# A helical minibinder against an Rrf2 family regulator

A helical surface that mixes oily and charged side chains poses a double problem. A binder must shield nonpolar groups from water without burying charges that have no partner, all from a fold that holds its own side chains in place. The target here was an Rrf2 family transcriptional regulator from Hyphomicrobiales, and the binder was a minibinder of 70 residues.

Target sequence: MKLQQATRYAIWAAVETASRPGELVSAGDLAAKFGVSQHHLAKVLRTLALAKIVSSTRGPAGGCMFIADPRRLTLYDIVSLFESDWWNSENGVREGKGTTVADEVSRVLREIDRITSATLRSVTIQTLINNAARRRRREAAEKAGAGPSAQAEALEAAAKAAGG

Starting binder: SAEIVEILRQWFRVAGDTVDIFSEEGYAEFDRFAAERFPDLPPEDVAKAKRVLREMGDIFEPFENALYAQ

Predicted structure:
């Protein structure tokens, strides 16, 4: 399964801005951080602003700020802005429709699509923020020359952070 | 398939707190989670759930490095 580049930028921008609550983040800063085209990112941010996921202001002091609730906004909500045909196209094999093989393949594909859609509705932006934070802590511990006891400490630290 | 959706929903509520969701460690921990919480779920349904997890991991892998670099 492959997403359009715009969809990837949108998820990325949503996670980044939501991880900085109350901050006005410039499109230039996001583009620089992610190494992506500022022109394409600005178009993506406009789509997110129209959907009321971010607020956008123009000018030298302008930028965007996350305004949705990261505990309610899901991956499905963002993906659906850019990939609507992906979910709602025929849900099956177009070629060979009406044959026994095509019918069975179509049934399997519809079931997988239904599960994928439901799963994306379960993954919130907050879940992604938490996962990114955990991964950064693990990488920092490994960079610090962590031995076996440091691995145990990293796991315990992650458990304490999950408690907060 | 309602059970597959439910196991994935429950997994995403806890997984981000304990493991990297989109790693081989995370996928292995999902197997243990499924066996503990949904012991009657057929192995083929667990495999379907894992396929969905791996597809979602493919969505995020190209951009995760930028998020962690901050």
């Amino acid at each position: 399964m492959k997403l359009q580049q715009a969809t990837r930028y949108a998820i990325w921008a949503a996670v980044e801005t939501a991880s900085r609550p109350g901050e006005l983040v410039s499109a230039g800063d996001l583009a620089a951080k992610f190494g992506v085209s500022q022109h394409h990112l600005a178009k993506v941010l406009r789509t997110l602003a129209l959907a009321k996921i971010v607020s956008s202001t123009r000018g030298p002091a302008g930028g965007c700020m996350f305004i949705a609730d990261p505990r309610r906004l899901t991956l499905y909500d963002i993906v659906s802005l850019f990939e609507s045909d992906w979910w709602n196209s025929e849900n099956g094999v177009r070629e060979g429709k009406g044959t026994t093989v095509a019918d069975e393949v179509s049934r399997v594909l519809r079931e997988i699509d239904r599960i994928t859609s439901a799963t994306l509705r379960s993954v919130t932006i907050q879940t992604l923020i938490n996962n990114a934070a955990r991964r950064r802590r693990r990488e920092a511990a490994e960079k610090a020359g962590a031995g076996p006891s440091a691995q145990a400490e990293a796991l315990e630290a992650a458990a304490k952070a999950a408690g907060g | 398939s309602a059970e597959i959706v439910e196991i994935l929903r429950q997994w995403f509520r806890v997984a981000g707190d304990t493991v990297d969701i989109f790693s081989e460690e995370g996928y292995a921990e999902f197997d243990r989670f499924a066996a503990e919480r949904f012991p009657d779920l057929p192995p083929e349904d667990v495999a379907k759930a894992k396929r969905v997890l791996r597809e979602m991991g493919d969505i995020f892998e190209p951009f995760e490095n930028a998020l962690y670099a901050q």

All structures and outcomes below came from computational prediction, and none was measured in an experiment. Each design was made from the best design so far and compared with it. The starting binder had no reliably modelled position on the target.

## The binder's helices and the loop after helix 1

The first design combined F12M in the binder's helix 1 with F60D and L67I in helix 3, and it was a poorer predicted binder. It gave up two aromatic rings, one for a charge, but with neither version reliably placed, no contact could explain the decline.

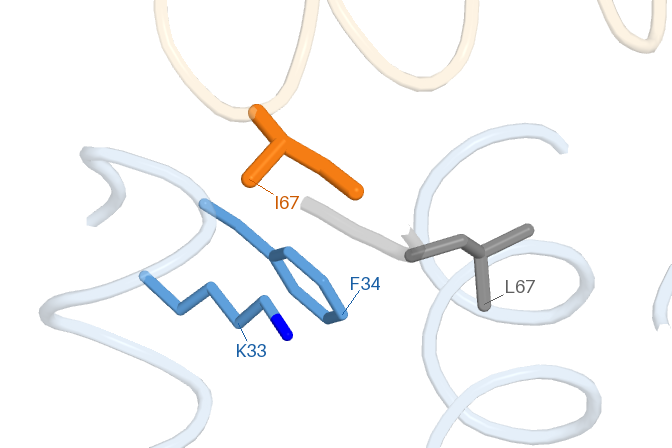
The binder's L67I edit near target K33 and F34, with the old side chain gray, the new one orange and target residues blue. Only one of the repeated predictions is pictured each time, with dashes for its possible hydrogen bonds; only those that persist from model to model count as bonds in the text.

E55R, F60N and Y68F, all in helix 3, also made a poorer predicted binder. They reversed a charge, replaced a ring with an amide and removed a hydroxyl. The binding mode remained undefined.

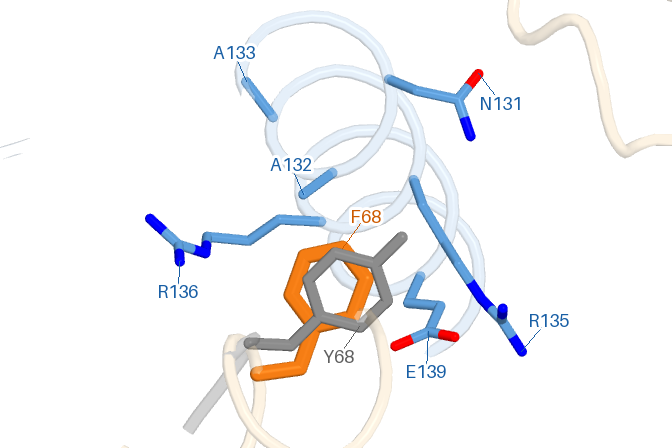
Y68F beside target R135, R136 and E139.

Pairing D20E in the loop with F60K gave a poorer predicted binder, again with no dependable placement. Acid, amide and base had now each replaced binder F60 in a poorer design. This hinted that the ring mattered, although other edits had always accompanied its loss.

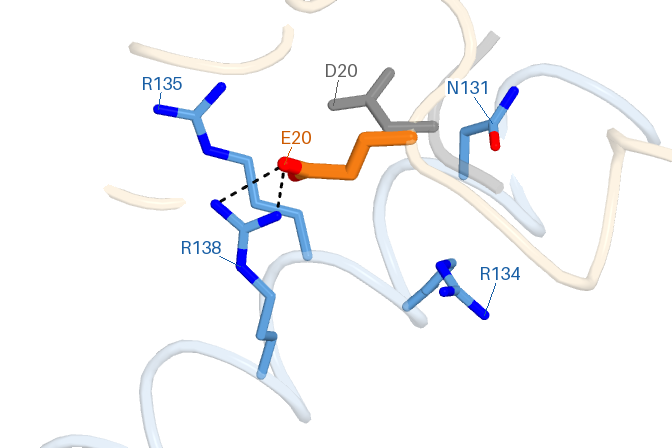
D20E near target N131, R134 and R135.

With I59V and E64N in helix 3, predicted binding was about the same. Trimming a branched side chain and neutralizing an acid left the binder's position as uncertain as before.

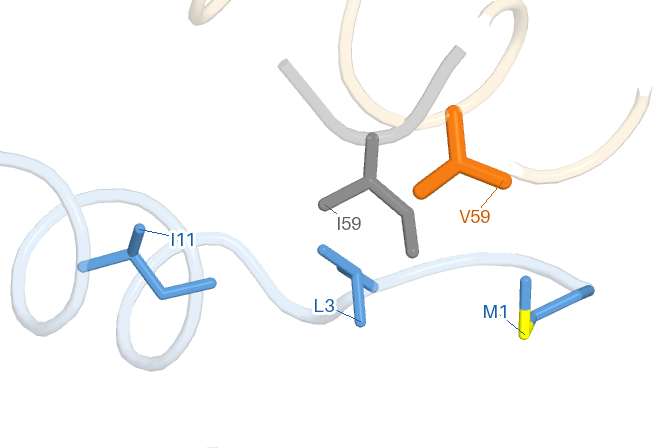
I59V near target M1, L3 and I11.

D17E and I21Y in the loop, with E55I in helix 3, yielded a comparable predicted binder. This design did settle into a defined position. Binder E17 formed a salt bridge with target R134 and a hydrogen bond to the backbone of A158, binder Y21 hydrogen-bonded to target N131, and binder I55 grazed target I112. These plausible contacts brought no overall gain, and the edits were dropped.

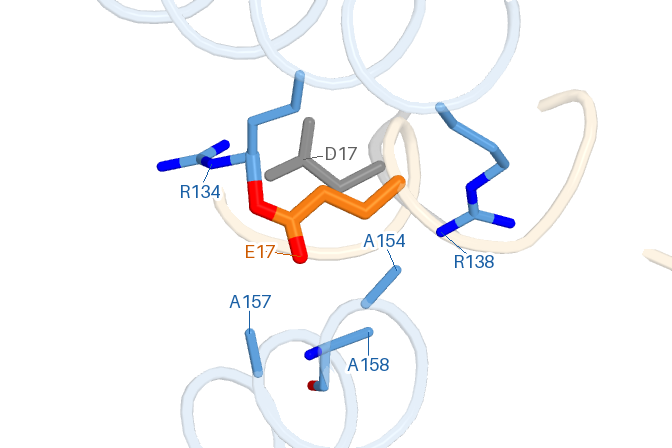
D17E with target R134 and A158, the old binder overlaid on the new pose.

The next design carried I4V in helix 1 with V52I and I59T in helix 3, and it was neither a better nor a poorer predicted binder. These small changes among branched side chains produced no trustworthy interface. The starting sequence remained the best design so far.

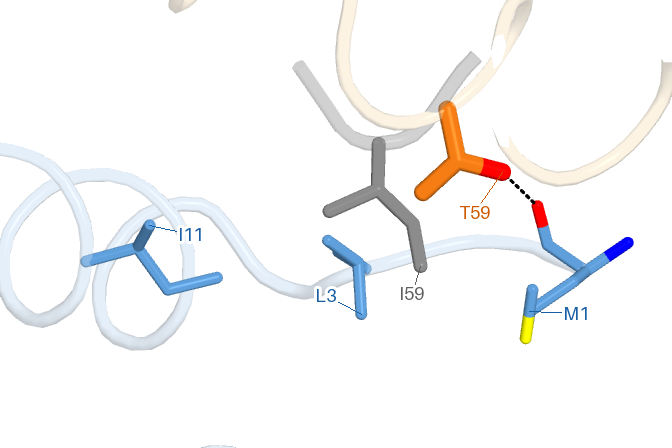
I59T beside target M1, L3 and I11.

## Around the target's S122 and R135

L8P and F12K in helix 1, together with E64W in helix 3, made a better predicted binder. The complex now had a defined arrangement. Binder P8 rested against target A118 and T119, and binder K12 against target S122. Binder W64 lay across target L128, N131, A132 and the side chain of R135.

A broad indole can cover both nonpolar residues and an arginine's carbon chain, while lysine may suit a polar edge better than phenylalanine. Proline usually disturbs a helix, so it may merely have been tolerated. No edit was isolated, and all three were carried forward.

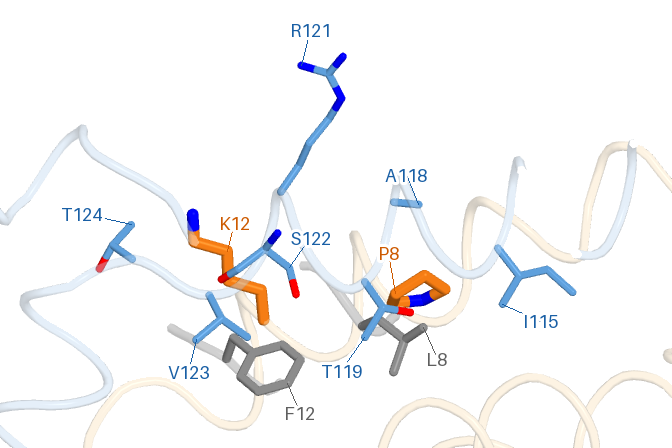
F12K and L8P facing target A118, T119 and S122.

D20N in the loop and Y68K near the end of helix 3 gave a far poorer predicted binder, with no reliable placement. Binder D20 had touched target N131 and formed a salt bridge with R135, which neutral asparagine could not reproduce. Binder Y68 had lain against target R135, R136 and E139 and hydrogen-bonded to the backbone of A132 and R136. Either loss could have been responsible.

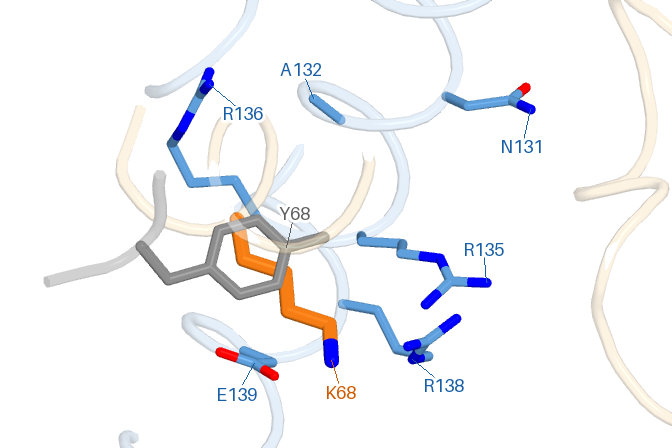
Y68K near target R135, R136 and E139, overlaid on the earlier design's pose.

A design with I4V, D20W and F63Y was likewise a far poorer predicted binder, and its position became uncertain. Binder I4 had touched target E111 and I115, and binder F63 had packed against target W12 and V15, where an added hydroxyl might have lacked a partner. The acid at binder position 20 was gone again, suggesting that its pairing with target R135 mattered.

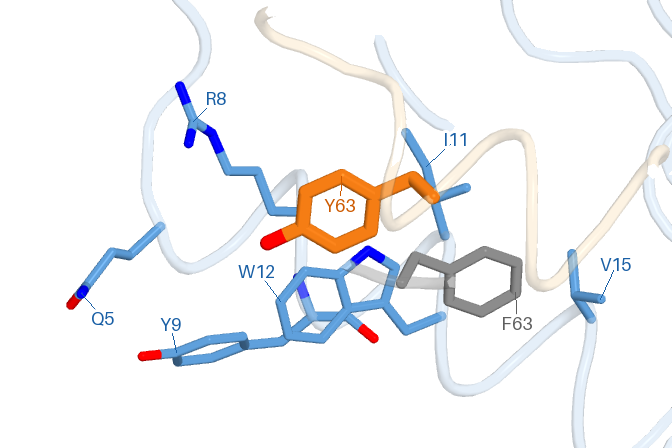
F63Y beside target W12 and V15, overlaid on the earlier design's pose.

W64E and L67H, both in helix 3, produced a far better predicted binder. The restored E64 kept contact with target L128, N131 and R135, adding a hydrogen bond to N131 and a salt bridge with R135. Binder L67 had only brushed target V15, E16, K33 and A132, and H67 made no consistent contact.

Elsewhere, binder M56, I59 and F60 gained packing against target T116, W86 and V79, respectively. Binder V52 lost target T119, and binder E55 and M56 lost target M1. The new charge pair may have helped, but it could not be separated from this repacking or from the histidine. This became the best design so far.

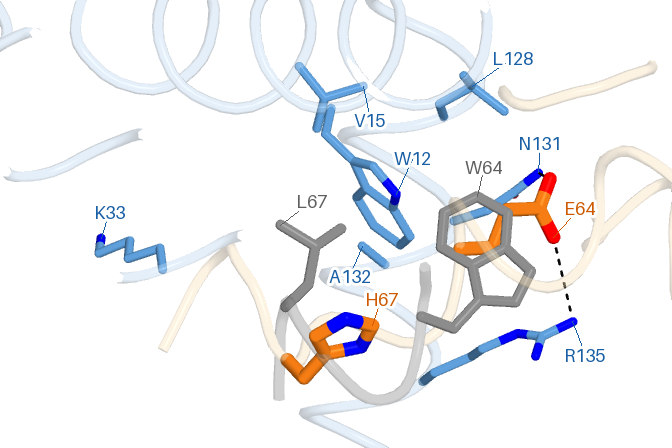
W64E and L67H with target K33, L128, N131 and R135.

## The binder's loops and the middle of helix 3

G16A in the loop, E25R in helix 2 and Q70G at the tail made a far poorer predicted binder that lacked a settled position. Binder G16 had lightly touched target T127, N130, N131 and R134, while the other two had no regular contacts. Alanine may have restricted a turn that needed glycine's flexibility, but the contacts did not reveal the cause.

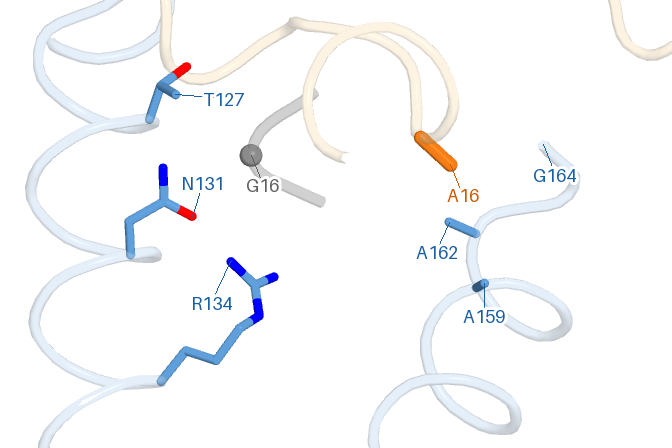
G16A near target T127, N131 and R134, overlaid on the earlier design's pose.

Three helix 3 edits, V52A, G57M and N65R, also gave a far poorer predicted binder with no dependable interface. Binder V52 had packed against target I115 and T116, and alanine offered less surface. Binder N65 had hydrogen-bonded to target R135, so arginine there might have brought like charges together. Binder G57 had made no lasting target contact.

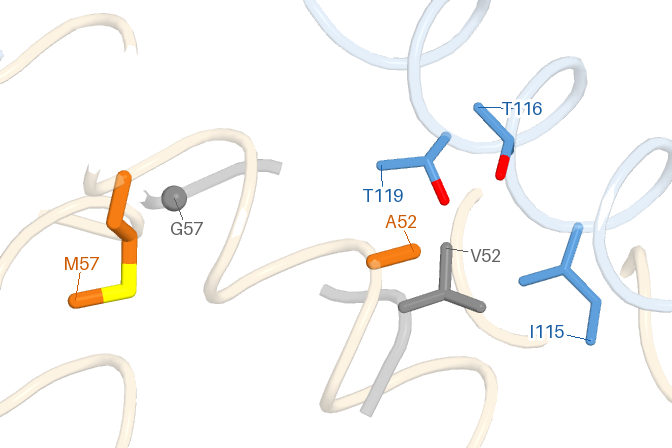
V52A and G57M with target I115, T116 and T119.

## Along the target's helices from T116 to E139

The combination of P8L, E64W and Y68K was a better predicted binder. The binder shifted on the target. Its restored L8, a residue better suited to a helix than proline, touched target S122 as well as A118 and T119. Binder W64 gave up glutamate's polar bonds and packed against target A132 and R135. Binder position 68 left target W12, K33 and F34, and its lysine formed a salt bridge with E139.

Binder V5, K12 and I21 gained target A118, T124 and T127, respectively, while binder F22 lost target V123, binder V52 lost target I115, and binder K48 lost its salt bridge with target E111. All three edits were kept. Y68K had earlier failed alongside D20N, and position 64 had now changed in both directions in improved designs, so their value probably depended on the surrounding residues.

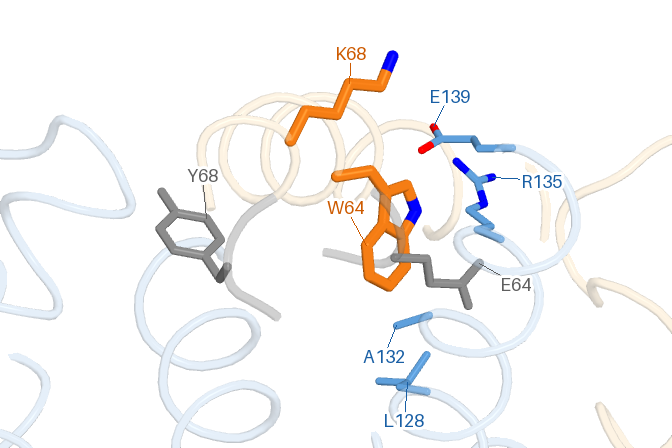
E64W and Y68K with target A132, R135 and E139, the old binder overlaid on the new pose.

V52I with W64E gave a far poorer predicted binder, which could no longer be placed reliably. Binder V52 had sat among target T116, T119 and L120, where isoleucine may have been too large. Glutamate removed the ring lying on target A132 and R135. Although W64E had once been part of a large gain, that success did not transfer to this combination.

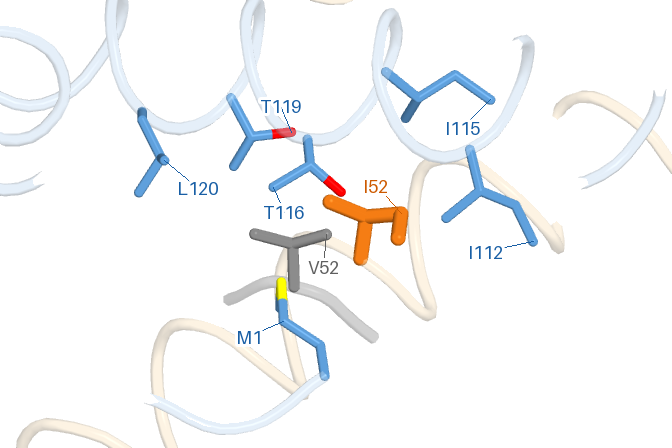
V52I among target T116, T119 and L120.

## The target's S122 edge, W12 patch and N terminus

K12F, D45A and W64F together made a far poorer predicted binder, without a defined binding mode. Binder K12 had lain against target S122 and T124, polar neighbors that plausibly favored lysine. Binder D45 had touched target I115, and phenylalanine at binder position 64 offered less surface to target A132 and R135 than tryptophan had.

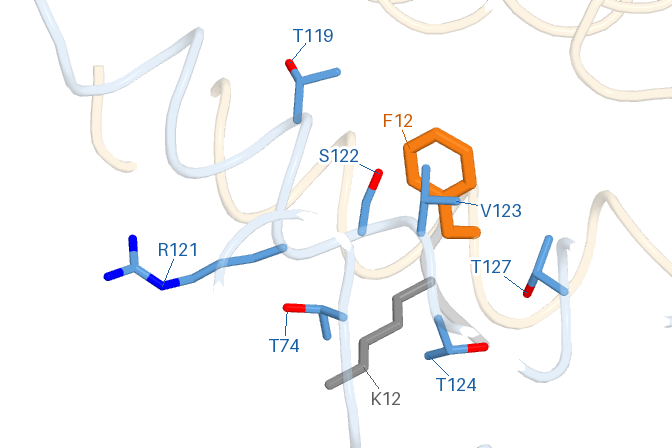
K12F near target S122 and T124, overlaid on the earlier design's pose.

When K12F was joined by F60P and P62K, the result was again a far poorer predicted binder of uncertain position. Binder F60 had nestled among target I11, W12, V15, L75 and L128, and binder P62 had touched target W12. Proline could hardly fill the ring's space and probably distorted helix 3, though the other edits may have contributed.

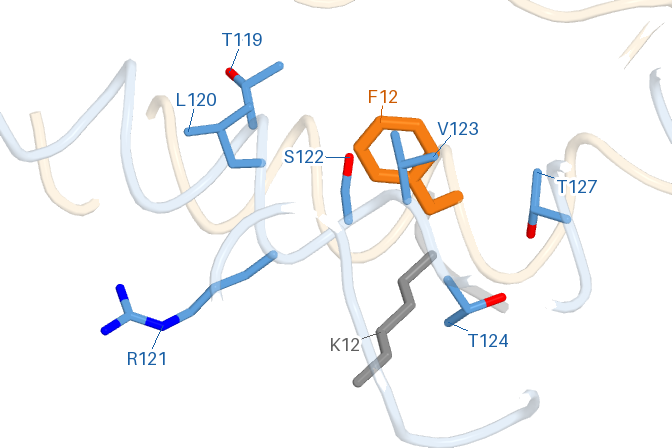
K12F beside target S122, V123 and T124, overlaid on the earlier design's pose.

D20Q and I21H in the loop, with E55Y in helix 3, yielded a far poorer predicted binder that had no reliable placement. Binder D20 had hydrogen-bonded to target N131 and paired with R135. Binder I21 had packed against target V123 and T127, and binder E55 had hydrogen-bonded to the backbone of target M1. Two acids and a branched nonpolar side chain were lost together, so their costs could not be separated.

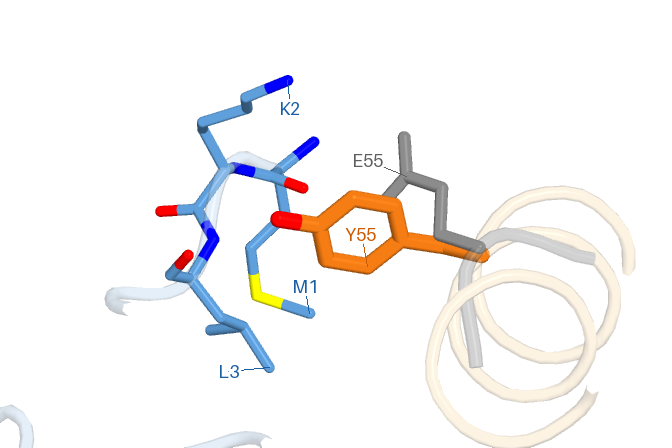
E55Y near target M1, K2 and L3, overlaid on the earlier design's pose.

## What this target wants from a binder

The best design overall came from the P8L, E64W and Y68K step. It differed from the start by F12K, E64W, L67H and Y68K, and was a far better predicted binder with a confidently modelled interface.

Final binder: SAEIVEILRQWKRVAGDTVDIFSEEGYAEFDRFAAERFPDLPPEDVAKAKRVLREMGDIFEPFWNAHKAQ

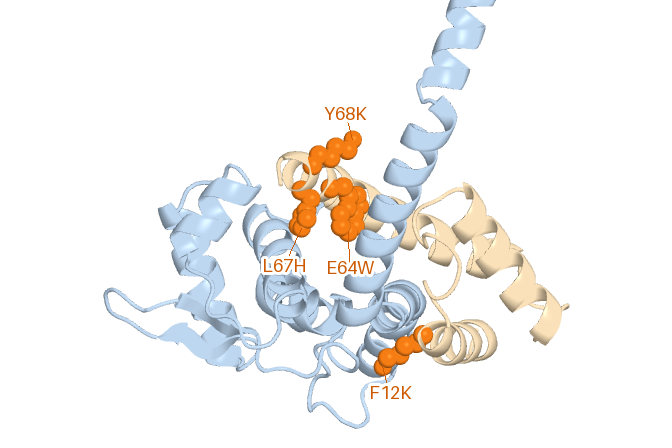
The whole final complex, with the target pale blue, the binder pale orange and the side chains that differ from the start as orange spheres.

The predictions favored a nonpolar center on helix 3. Binder F60 and F63 supplied rings for the patch around target W12 and V15, while binder M56 and I59 covered target L3. Compact V52 fitted against target T116, T119 and L120. On helix 1, binder I4, V5 and L8 lined the target stretch from R114 to S122, with K12 at the polar edge.

Around this center, the predictions favored complementary polar groups. Binder D20 and E61 paired with target R135, binder K68 paired with target E139, and binder H67 hydrogen-bonded to target E16 and K33. The binder's loop made backbone hydrogen bonds to target T127, N131 and R134. Binder position 64 accepted tryptophan or glutamate depending on context, with tryptophan in the final arrangement.

The predictions argued against replacing binder D20 or F60, resizing V52 in the docked designs, or returning position 12 to phenylalanine. Each of these changes came with other edits, so the warnings apply most firmly to the combinations tried.